Interviewer: What surface does the binder cover on this target, a RidA family protein from Hyphomicrobiales?

The target sequence is: MSTSTQRTPINAEGIVDWGLPYPHAVKFGNLVFLSGQLAQDEATGQPVEGGIQPQTRKVLENIKAVLEAAGTSMDMVLKTSCFLMDRNDFDDFNVVYREFFPKGKEPARSTFQVAKLAPGYIIEIEVIAGIPD

The starting binder, a nanobody, is: EVQLVESGGGLVQPGGSLRLSCAASGFDFKNFAMSWVRQAPGKGLEWVSYINGDGSYTNYADSVKGRFTISRDNSKNTLYLQMNSLRAEDTASYYCARPYFGSPAYDVWGQGTLVTVSS

The predicted pose of the binder on its target:
């Protein structure tokens, strides 16, 4: 087991790297900090269709893939920050969110309605997770 | 209307060179970062290169590093990709794309220009 506290950028193979000036995540010690995820369809480069539930699912699947690339998992998520375009989507968002964070394993959470996301995207989620020894 | 139009594709032998151009219109080009993205036949999208608005920061995919050079001329609203030492695996449609501010998404795409690297 390493005692290093170096910051290590993480990029997941299954998530498109658009070459923007940030990695999918940064690992420091036993914590990992994920960049916010949008529901982009990798085949088209466009938002996943179907509204809040398909987009939430895509975002959380992307988060899961980045966590796995960092050597951790969804049950190690400590904090989520959830950015919605429309607060009226909250209940429908939660239906999908509970599939990924079942009772007794929920992380701390902030949920905000934001002024703007990229056109066609209605949810963005970032997480902080622990990394098991 | 915001538009990106690529040109300069064609057939080239392995080891050859091509220079792609992307003419931008309908927006303040110098204020936007730009990327090149490619799609090989039957494959998904692959990011190639990124340049910020004033050209002071560039980044490249590992598969093209040292062979391709991204540049821009903000006085002509034009993005370029100089492709040297071309290989068969560089065969693809090449798109220029505009990143959306504050987001890992692209909101404007060109129609693409085909590059074929073949003997």
């Amino acid at each position: 087991m390493s005692t290093s506290t170096q910051r290590t950028p993480i990029n997941a193979e299954g998530i498109v790297d658009w070459g923007l000036p940030y990695p999918h995540a940064v690992k420091f010690g036993n914590l990992v900090f994920l960049s916010g995820q949008l529901a982009q369809d990798e085949a088209t480069g466009q938002p996943v269709e179907g509204g809040i539930q398909p987009q939430t699912r895509k975002v959380l699947e992307n988060i899961k893939a980045v966590l796995e690339a960092a050597g951790t998992s969804m049950d190690m998520v400590l904090k989520t920050s959830c950015f919605l375009m429309d607060r009226n989507d909250f209940d429908d968002f939660n239906v999908v969110y509970r599939e990924f964070f079942p009772k007794g394993k929920e992380p701390a959470r902030s949920t905000f309605q934001v002024a703007k996301l990229a056109p066609g995207y209605i949810i963005e989620i970032e997480v902080i997770a622990g990394i098991p020894d | 209307e915001v538009q990106l139009v690529e040109s300069g594709g064609g057939l080239v032998q392995p080891g050859g060179s091509l220079r792609l151009s992307c003419a931008a219109s309908g927006f303040d080009f110098k204020n936007f970062a730009m990327s090149w993205v490619r799609q090989a036949p039957g494959k998904g999208l692959e990011w190639v290169s990124y340049i910020n608005g004033d050209g002071s920061y560039t980044n490249y995919a590992d598969s093209v590093k040292g062979r391709f050079t991204i540049s821009r001329d903000n006085s002509k609203n034009t993005l370029y990709l100089q492709m040297n030492s071309l290989r068969a695996e560089d065969t693809a449609s090449y798109y220029c794309a505009r990143p959306y501010f504050g987001s890992p998404a692209y909101d404007v795409w060109g129609q693409g220009t085909l590059v074929t690297v073949s003997s």

Designer: It covers a patch of loops, comprising target residues V16 to Y22, a stretch between L38 and Q46, and another between K116 and Y121. Numbering runs sequentially along each chain, without an antibody scheme. All the structures and outcomes we discuss are predicted, and none is measured.

Interviewer: What does Y50->N + A105->M + Y106->S do to the starting nanobody?

Designer: It is computed to be unfavorable. It removes aromatic rings from the CDR2 and CDR3 loops, but neither design has a reliable placement on the target, so contacts cannot explain the result.

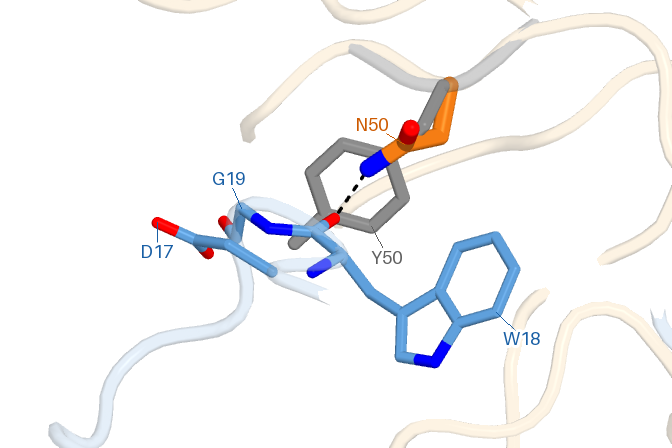
Y50->N is overlaid near target D17, W18 and G19, with the old side chain gray, the new one orange and target residues blue. Dashes in these pictures mark polar contacts in a single prediction; the text counts only contacts that most of the models share.

Interviewer: And P104->I + A105->M + Y106->V, also from the start?

Designer: This trial is computed to be unfavorable too. With three aliphatic side chains in a row in CDR3, the placement remains uncertain. The start is still the best design so far.

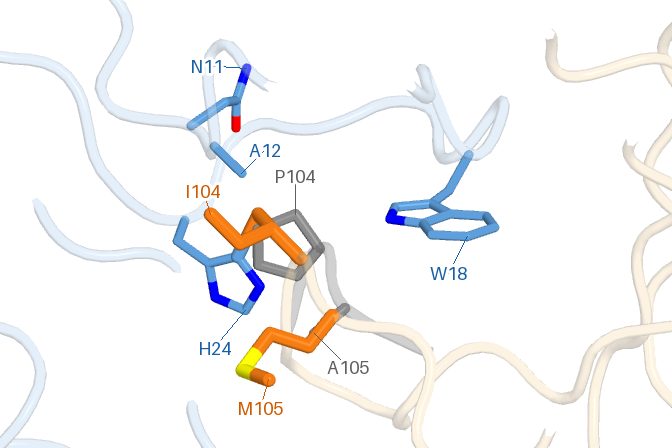
P104->I + A105->M is overlaid near target N11, A12, W18 and H24.

Interviewer: What about Y50->V + P99->H + Y106->M?

Designer: That is computed to be strongly favorable, and all three substitutions carry forward. The binder now has a defined pose, with V50 in CDR2 and H99 and M106 in CDR3 gathered around target W18. M106 also meets target G45. Replacing two bulky tyrosines may make room for the large tryptophan ring while keeping its surroundings nonpolar, though no single substitution can take the credit.

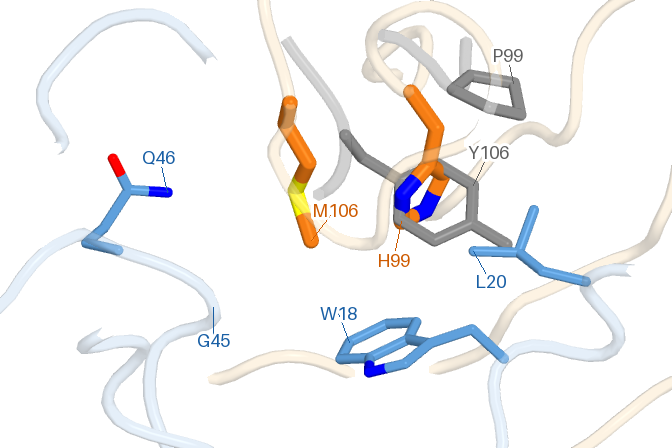
Y106->M + P99->H appears with target W18, L20, G45 and Q46.

Interviewer: From there, how does V50->Y + Y57->I + H99->R fare?

Designer: It is computed to be unfavorable. Binder position 50 loses target W18, and isoleucine keeps none of the contacts of Y57 in CDR2, which hydrogen-bonds to target D17 and lies along D17 to G19. Binder R99 trades packing against W18 for a hydrogen bond to its backbone and contact with target L20. The pose shifts, perhaps because the tryptophan no longer fits as before.

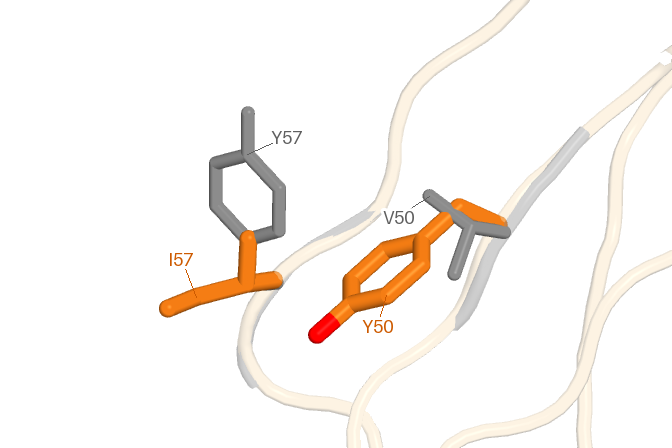
Y57->I + V50->Y is overlaid, with no target residue near enough to draw.

Interviewer: What happens with Y100->H + G102->R + A105->K?

Designer: The result is computed to be strongly unfavorable. In the best design so far, these CDR3 positions touch target A118, P119 and Y121 and make a backbone hydrogen bond to target Y22. The variant has no dependable pose. Long, positive side chains may suit that largely nonpolar surface poorly.

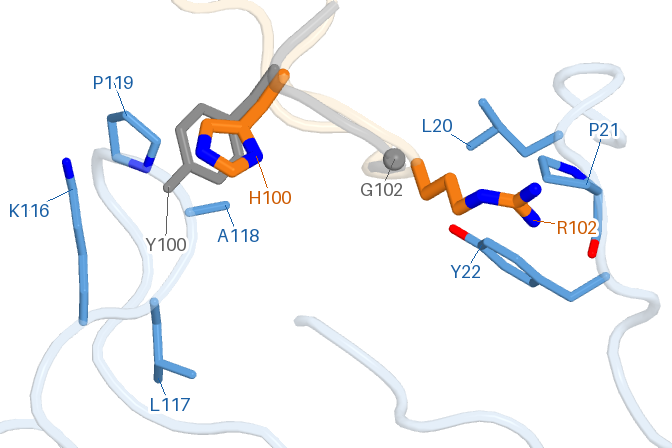
Y100->H + G102->R is laid onto the earlier pose near target P21, Y22, A118 and P119.

Interviewer: And V50->Y + Y57->K + M106->P?

Designer: That is also computed to be strongly unfavorable. All three original side chains touch target W18, and without them the placement becomes uncertain. Added bulk at 50, the lost ring at 57 and a constrained backbone at 106 could each contribute.

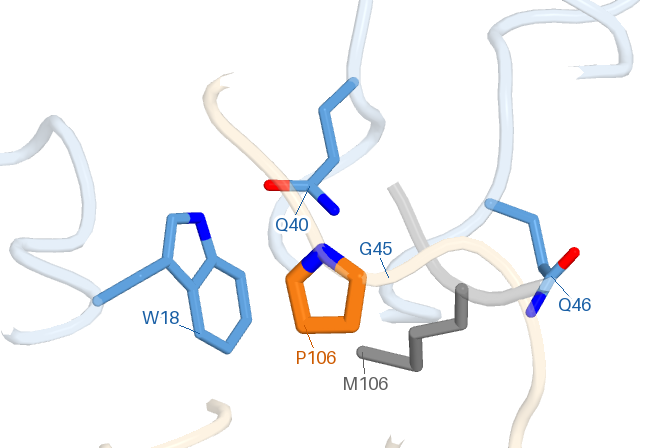
M106->P is shown with target W18, Q40, G45 and Q46.

Interviewer: How about V50->A + N59->D + P104->A?

Designer: It is computed to be unfavorable by a wide margin, and no reliable pose remains. The alanines offer less surface than binder V50 and P104, which both rest against target W18. Binder N59 in CDR2 hydrogen-bonds to the backbone of target D17, and an aspartate there might be repelled by that acidic residue.

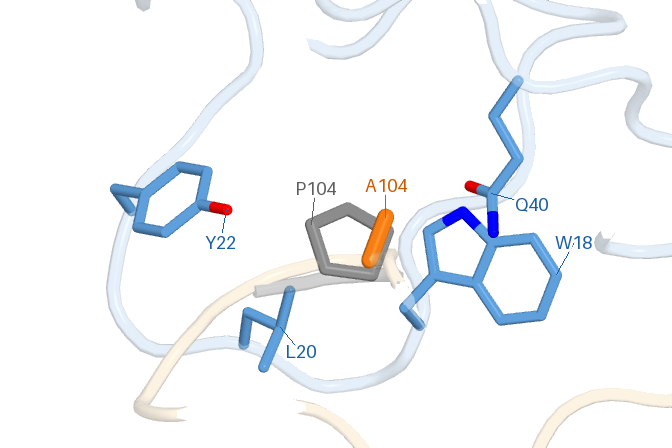
P104->A is shown with target W18, L20, Y22 and Q40.

Interviewer: What does G102->D do alone?

Designer: This substitution is computed to be favorable and is kept. The CDR3 residue retains its backbone hydrogen bond to target Y22, and its new side chain reaches target P21. The gain may come from that packing, or from a less flexible loop once glycine is replaced. No salt bridge appears.

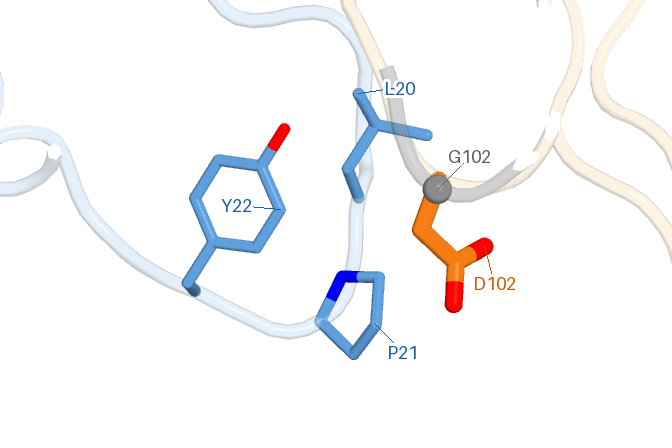
G102->D appears beside target L20, P21 and Y22.

Interviewer: And adding F101->E + S103->T + A105->S?

Designer: The combination is computed to be favorable and gives the new best design so far. Where binder A105 touches only target Y121, serine also meets A118 and P119 and hydrogen-bonds to the P119 backbone. Binder T103, with its extra methyl group, settles against A118, which serine only grazes. Position 101 makes no lasting contact either way. Nearby, binder Y100 gains a hydrogen bond to target K116, while binder P104 exchanges its contact with target L20 and hydrogen bond to Q40 for packing against L38 and Q40.

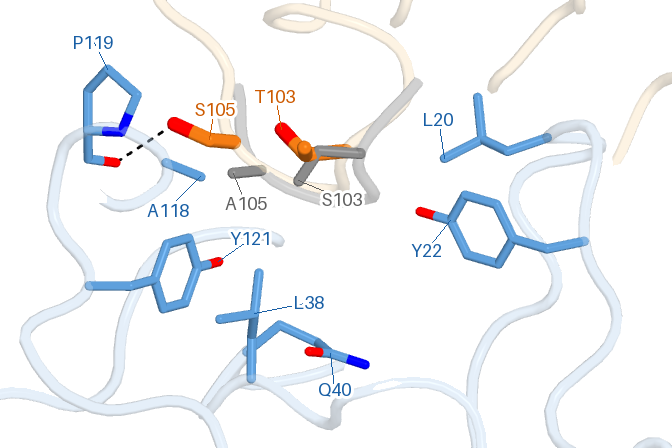
A105->S + S103->T is shown with target L38, Q40, A118, P119 and Y121.

Interviewer: What comes of S35->V + N59->R + T103->V?

Designer: It is computed to be strongly unfavorable. Binder V35 in CDR1 gains packing against target W18, and V103 still meets target A118. However, R59 loses the hydrogen bond to the target D17 backbone, binder Y57 leaves W18, and binder Y100 loses its bond to target K116. Those losses seem to outweigh the gains, which include new backbone hydrogen bonds from binder P104.

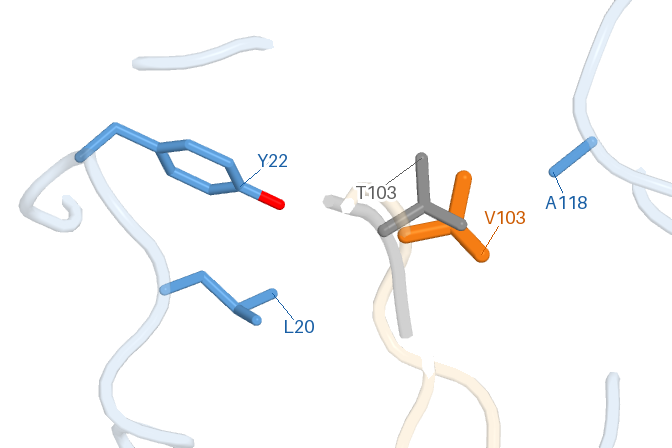
T103->V appears with target L20, Y22 and A118.

Interviewer: And D102->G + S105->A + M106->I?

Designer: Together they are computed to be strongly unfavorable. Glycine gives up target P21, and alanine gives up target A118 and P119. Isoleucine at 106 loses target W18 and only brushes G45, suggesting that its branched chain lacks methionine's reach.

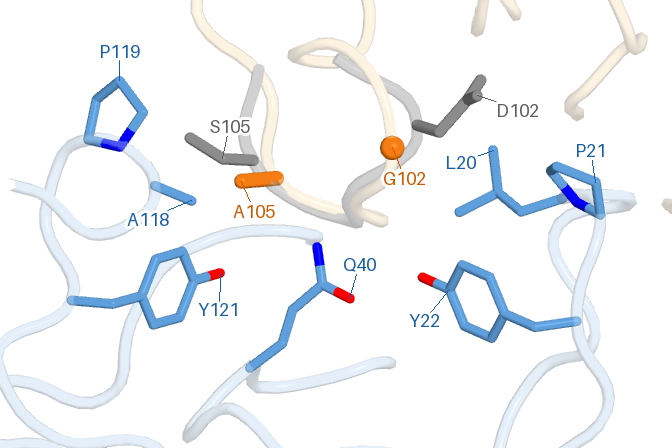
S105->A + D102->G is shown with target P21, Y22, A118, P119 and Y121.

Interviewer: What about S105->A by itself?

Designer: Alone, it is computed to be unfavorable. Removing the hydroxyl costs the hydrogen bond to the target P119 backbone and the packing against A118 and P119. Binder P104 also swaps its packing against target L38 and Q40 for a backbone hydrogen bond. This isolates a contribution from serine, which may help position the loop.

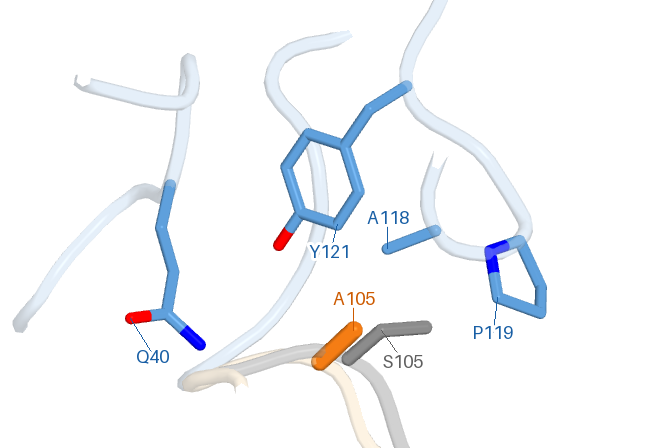
S105->A appears with target Q40, A118, P119 and Y121.

Interviewer: How does Y57->N + D102->Y + M106->N turn out?

Designer: That trial is computed to be strongly unfavorable. Binder N57 keeps only target G19, and N106 hydrogen-bonds to target Q46 instead of covering W18 and G45. Binder Y102 keeps the old contacts and adds target L20, which apparently cannot offset the losses at D17 and W18.

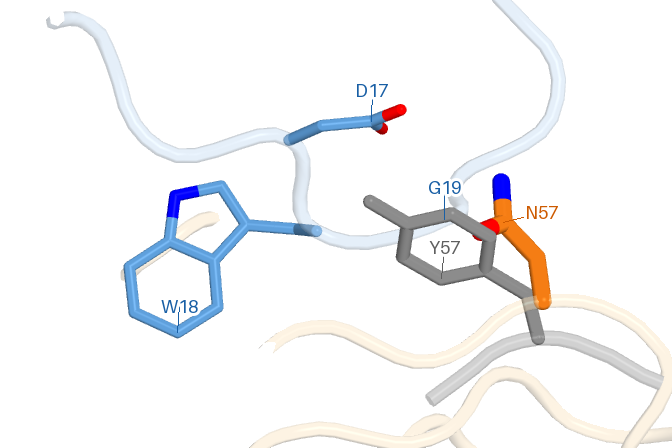
Y57->N is shown beside target D17, W18 and G19.

Interviewer: And Y57->R + H99->V + S105->A?

Designer: It is computed to be unfavorable. Binder R57 forms a salt bridge with target D17 but loses the backbone hydrogen bond and the contact with W18. Binder V99 still touches W18, while A105 again loses target A118 and P119. Since S105->A is a setback alone, the effect of the other two remains unclear.

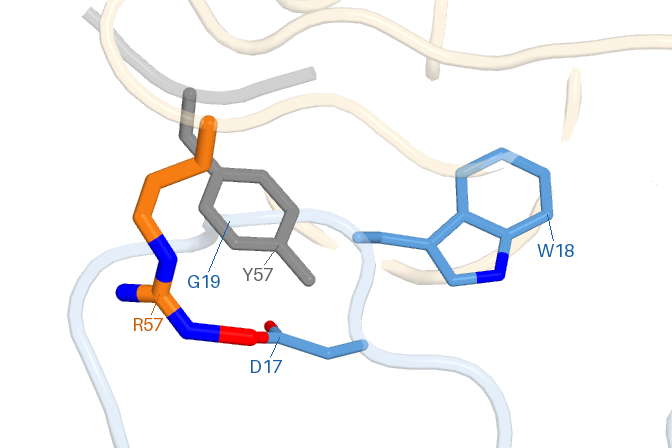
Y57->R is shown beside target D17, W18 and G19.

Interviewer: What does A33->W + Y100->F + S105->V do?

Designer: This set is computed to be unfavorable. Binder W33 in CDR1 covers target L20 and P21, where alanine hardly reaches L20. But phenylalanine and valine lack hydroxyls, and the hydrogen bonds to target K116 and P119 disappear. The pose shifts too, breaking the backbone pairing of binder framework W47 with target A43.

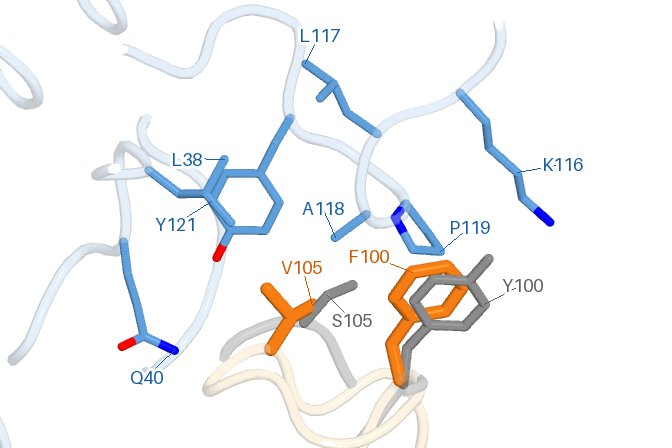
S105->V + Y100->F appears with target K116, A118, P119 and Y121.

Interviewer: How about A33->G + Y100->N + P104->N?

Designer: That is computed to be strongly unfavorable, leaving no trustworthy pose. The asparagines replace one ring that contacts target K116, A118 and P119 and another that contacts target W18, L38 and Q40. Lost packing and looser loops are plausible causes.

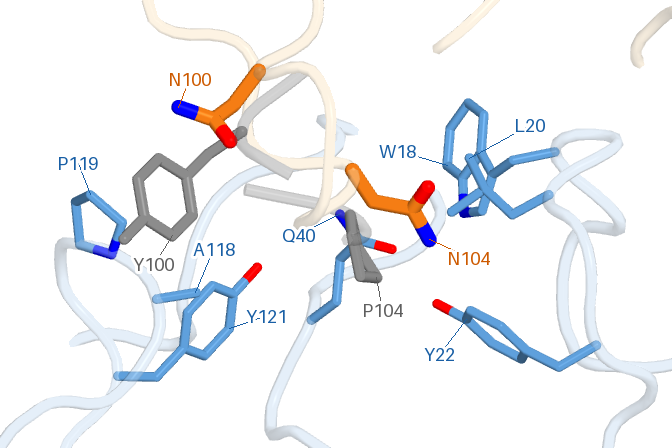
P104->N + Y100->N is shown with target W18, Q40, A118 and P119.

Interviewer: And P104->E alone?

Designer: It is computed to be strongly unfavorable. The contacts explain little: glutamate still touches target W18, L38 and Q40 and adds a backbone hydrogen bond to Q40, although binder S105 stops packing against target P119. Proline's rigidity may matter, or a charge may be costly among these nonpolar neighbors.

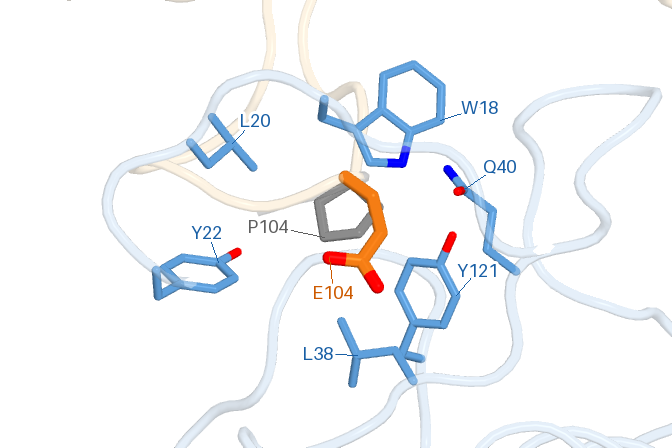
P104->E appears among target W18, L20, Y22, L38, Q40 and Y121.

Interviewer: What happens with H99->Q + T103->R + S105->I?

Designer: The outcome is computed to be strongly unfavorable, and the binder cannot be placed with confidence. Binder H99 otherwise lies against target W18, with T103 and S105 close to target A118. Larger side chains may crowd that spot, and isoleucine cannot supply serine's hydrogen bond.

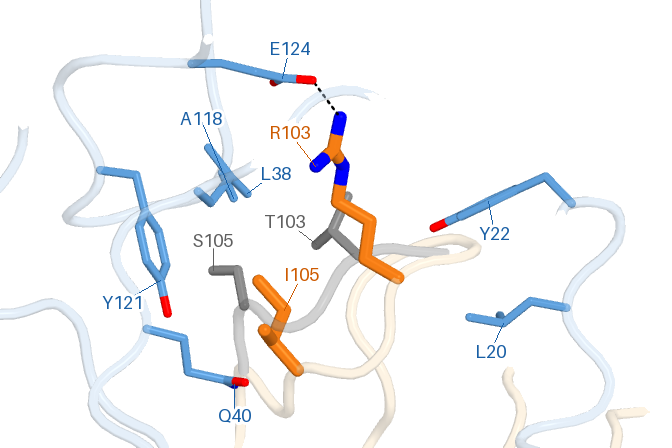
S105->I + T103->R is shown with target Y22, L38, A118, Y121 and E124.

Interviewer: Which design comes out best overall?

Designer: The one carrying Y50->V + P99->H + F101->E + G102->D + S103->T + A105->S + Y106->M. Against the start it is computed to be strongly favorable, and its interface is predicted with confidence.

Its sequence is: EVQLVESGGGLVQPGGSLRLSCAASGFDFKNFAMSWVRQAPGKGLEWVSVINGDGSYTNYADSVKGRFTISRDNSKNTLYLQMNSLRAEDTASYYCARHYEDTPSMDVWGQGTLVTVSS

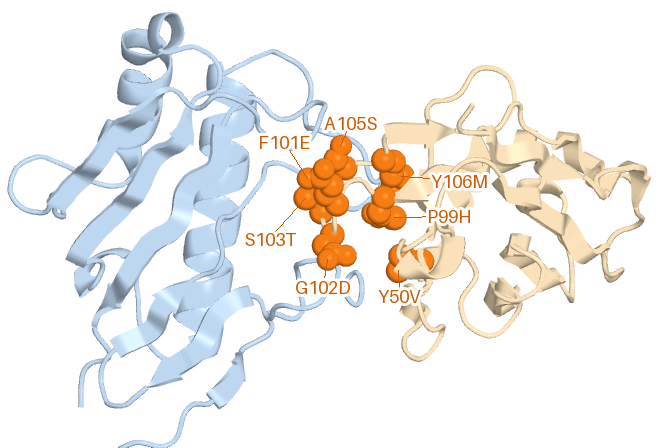
The whole final complex shows the target in pale blue and the binder in pale orange, with side chains that differ from the start as orange spheres.

Interviewer: So what does this target want from a binder?

Designer: The predictions favor enclosing target W18 with binder V50, H99, P104 and M106, supported by framework W47. That means a compact nonpolar side chain at 50, a modest ring at 99, proline at 104 and a long, flexible nonpolar chain at 106. Beside them, tyrosine at 57 and asparagine at 59 supply hydrogen bonds to target D17.

Along target K116 to Y121, the predictions favor hydroxyl-bearing binder residues: tyrosine at 100, threonine at 103 and a small serine at 105. At binder position 102, aspartate is preferred to glycine beside target P21. The evidence is most direct for D102, P104 and S105, since the other preferences come from combined substitutions.

The predictions argue against glutamate at 104 and against losing the hydroxyl at 105. More tentatively, they disfavor bulk at 50 or 105, long positive side chains in this part of CDR3, and giving up contacts with target D17 and W18 for new ones elsewhere.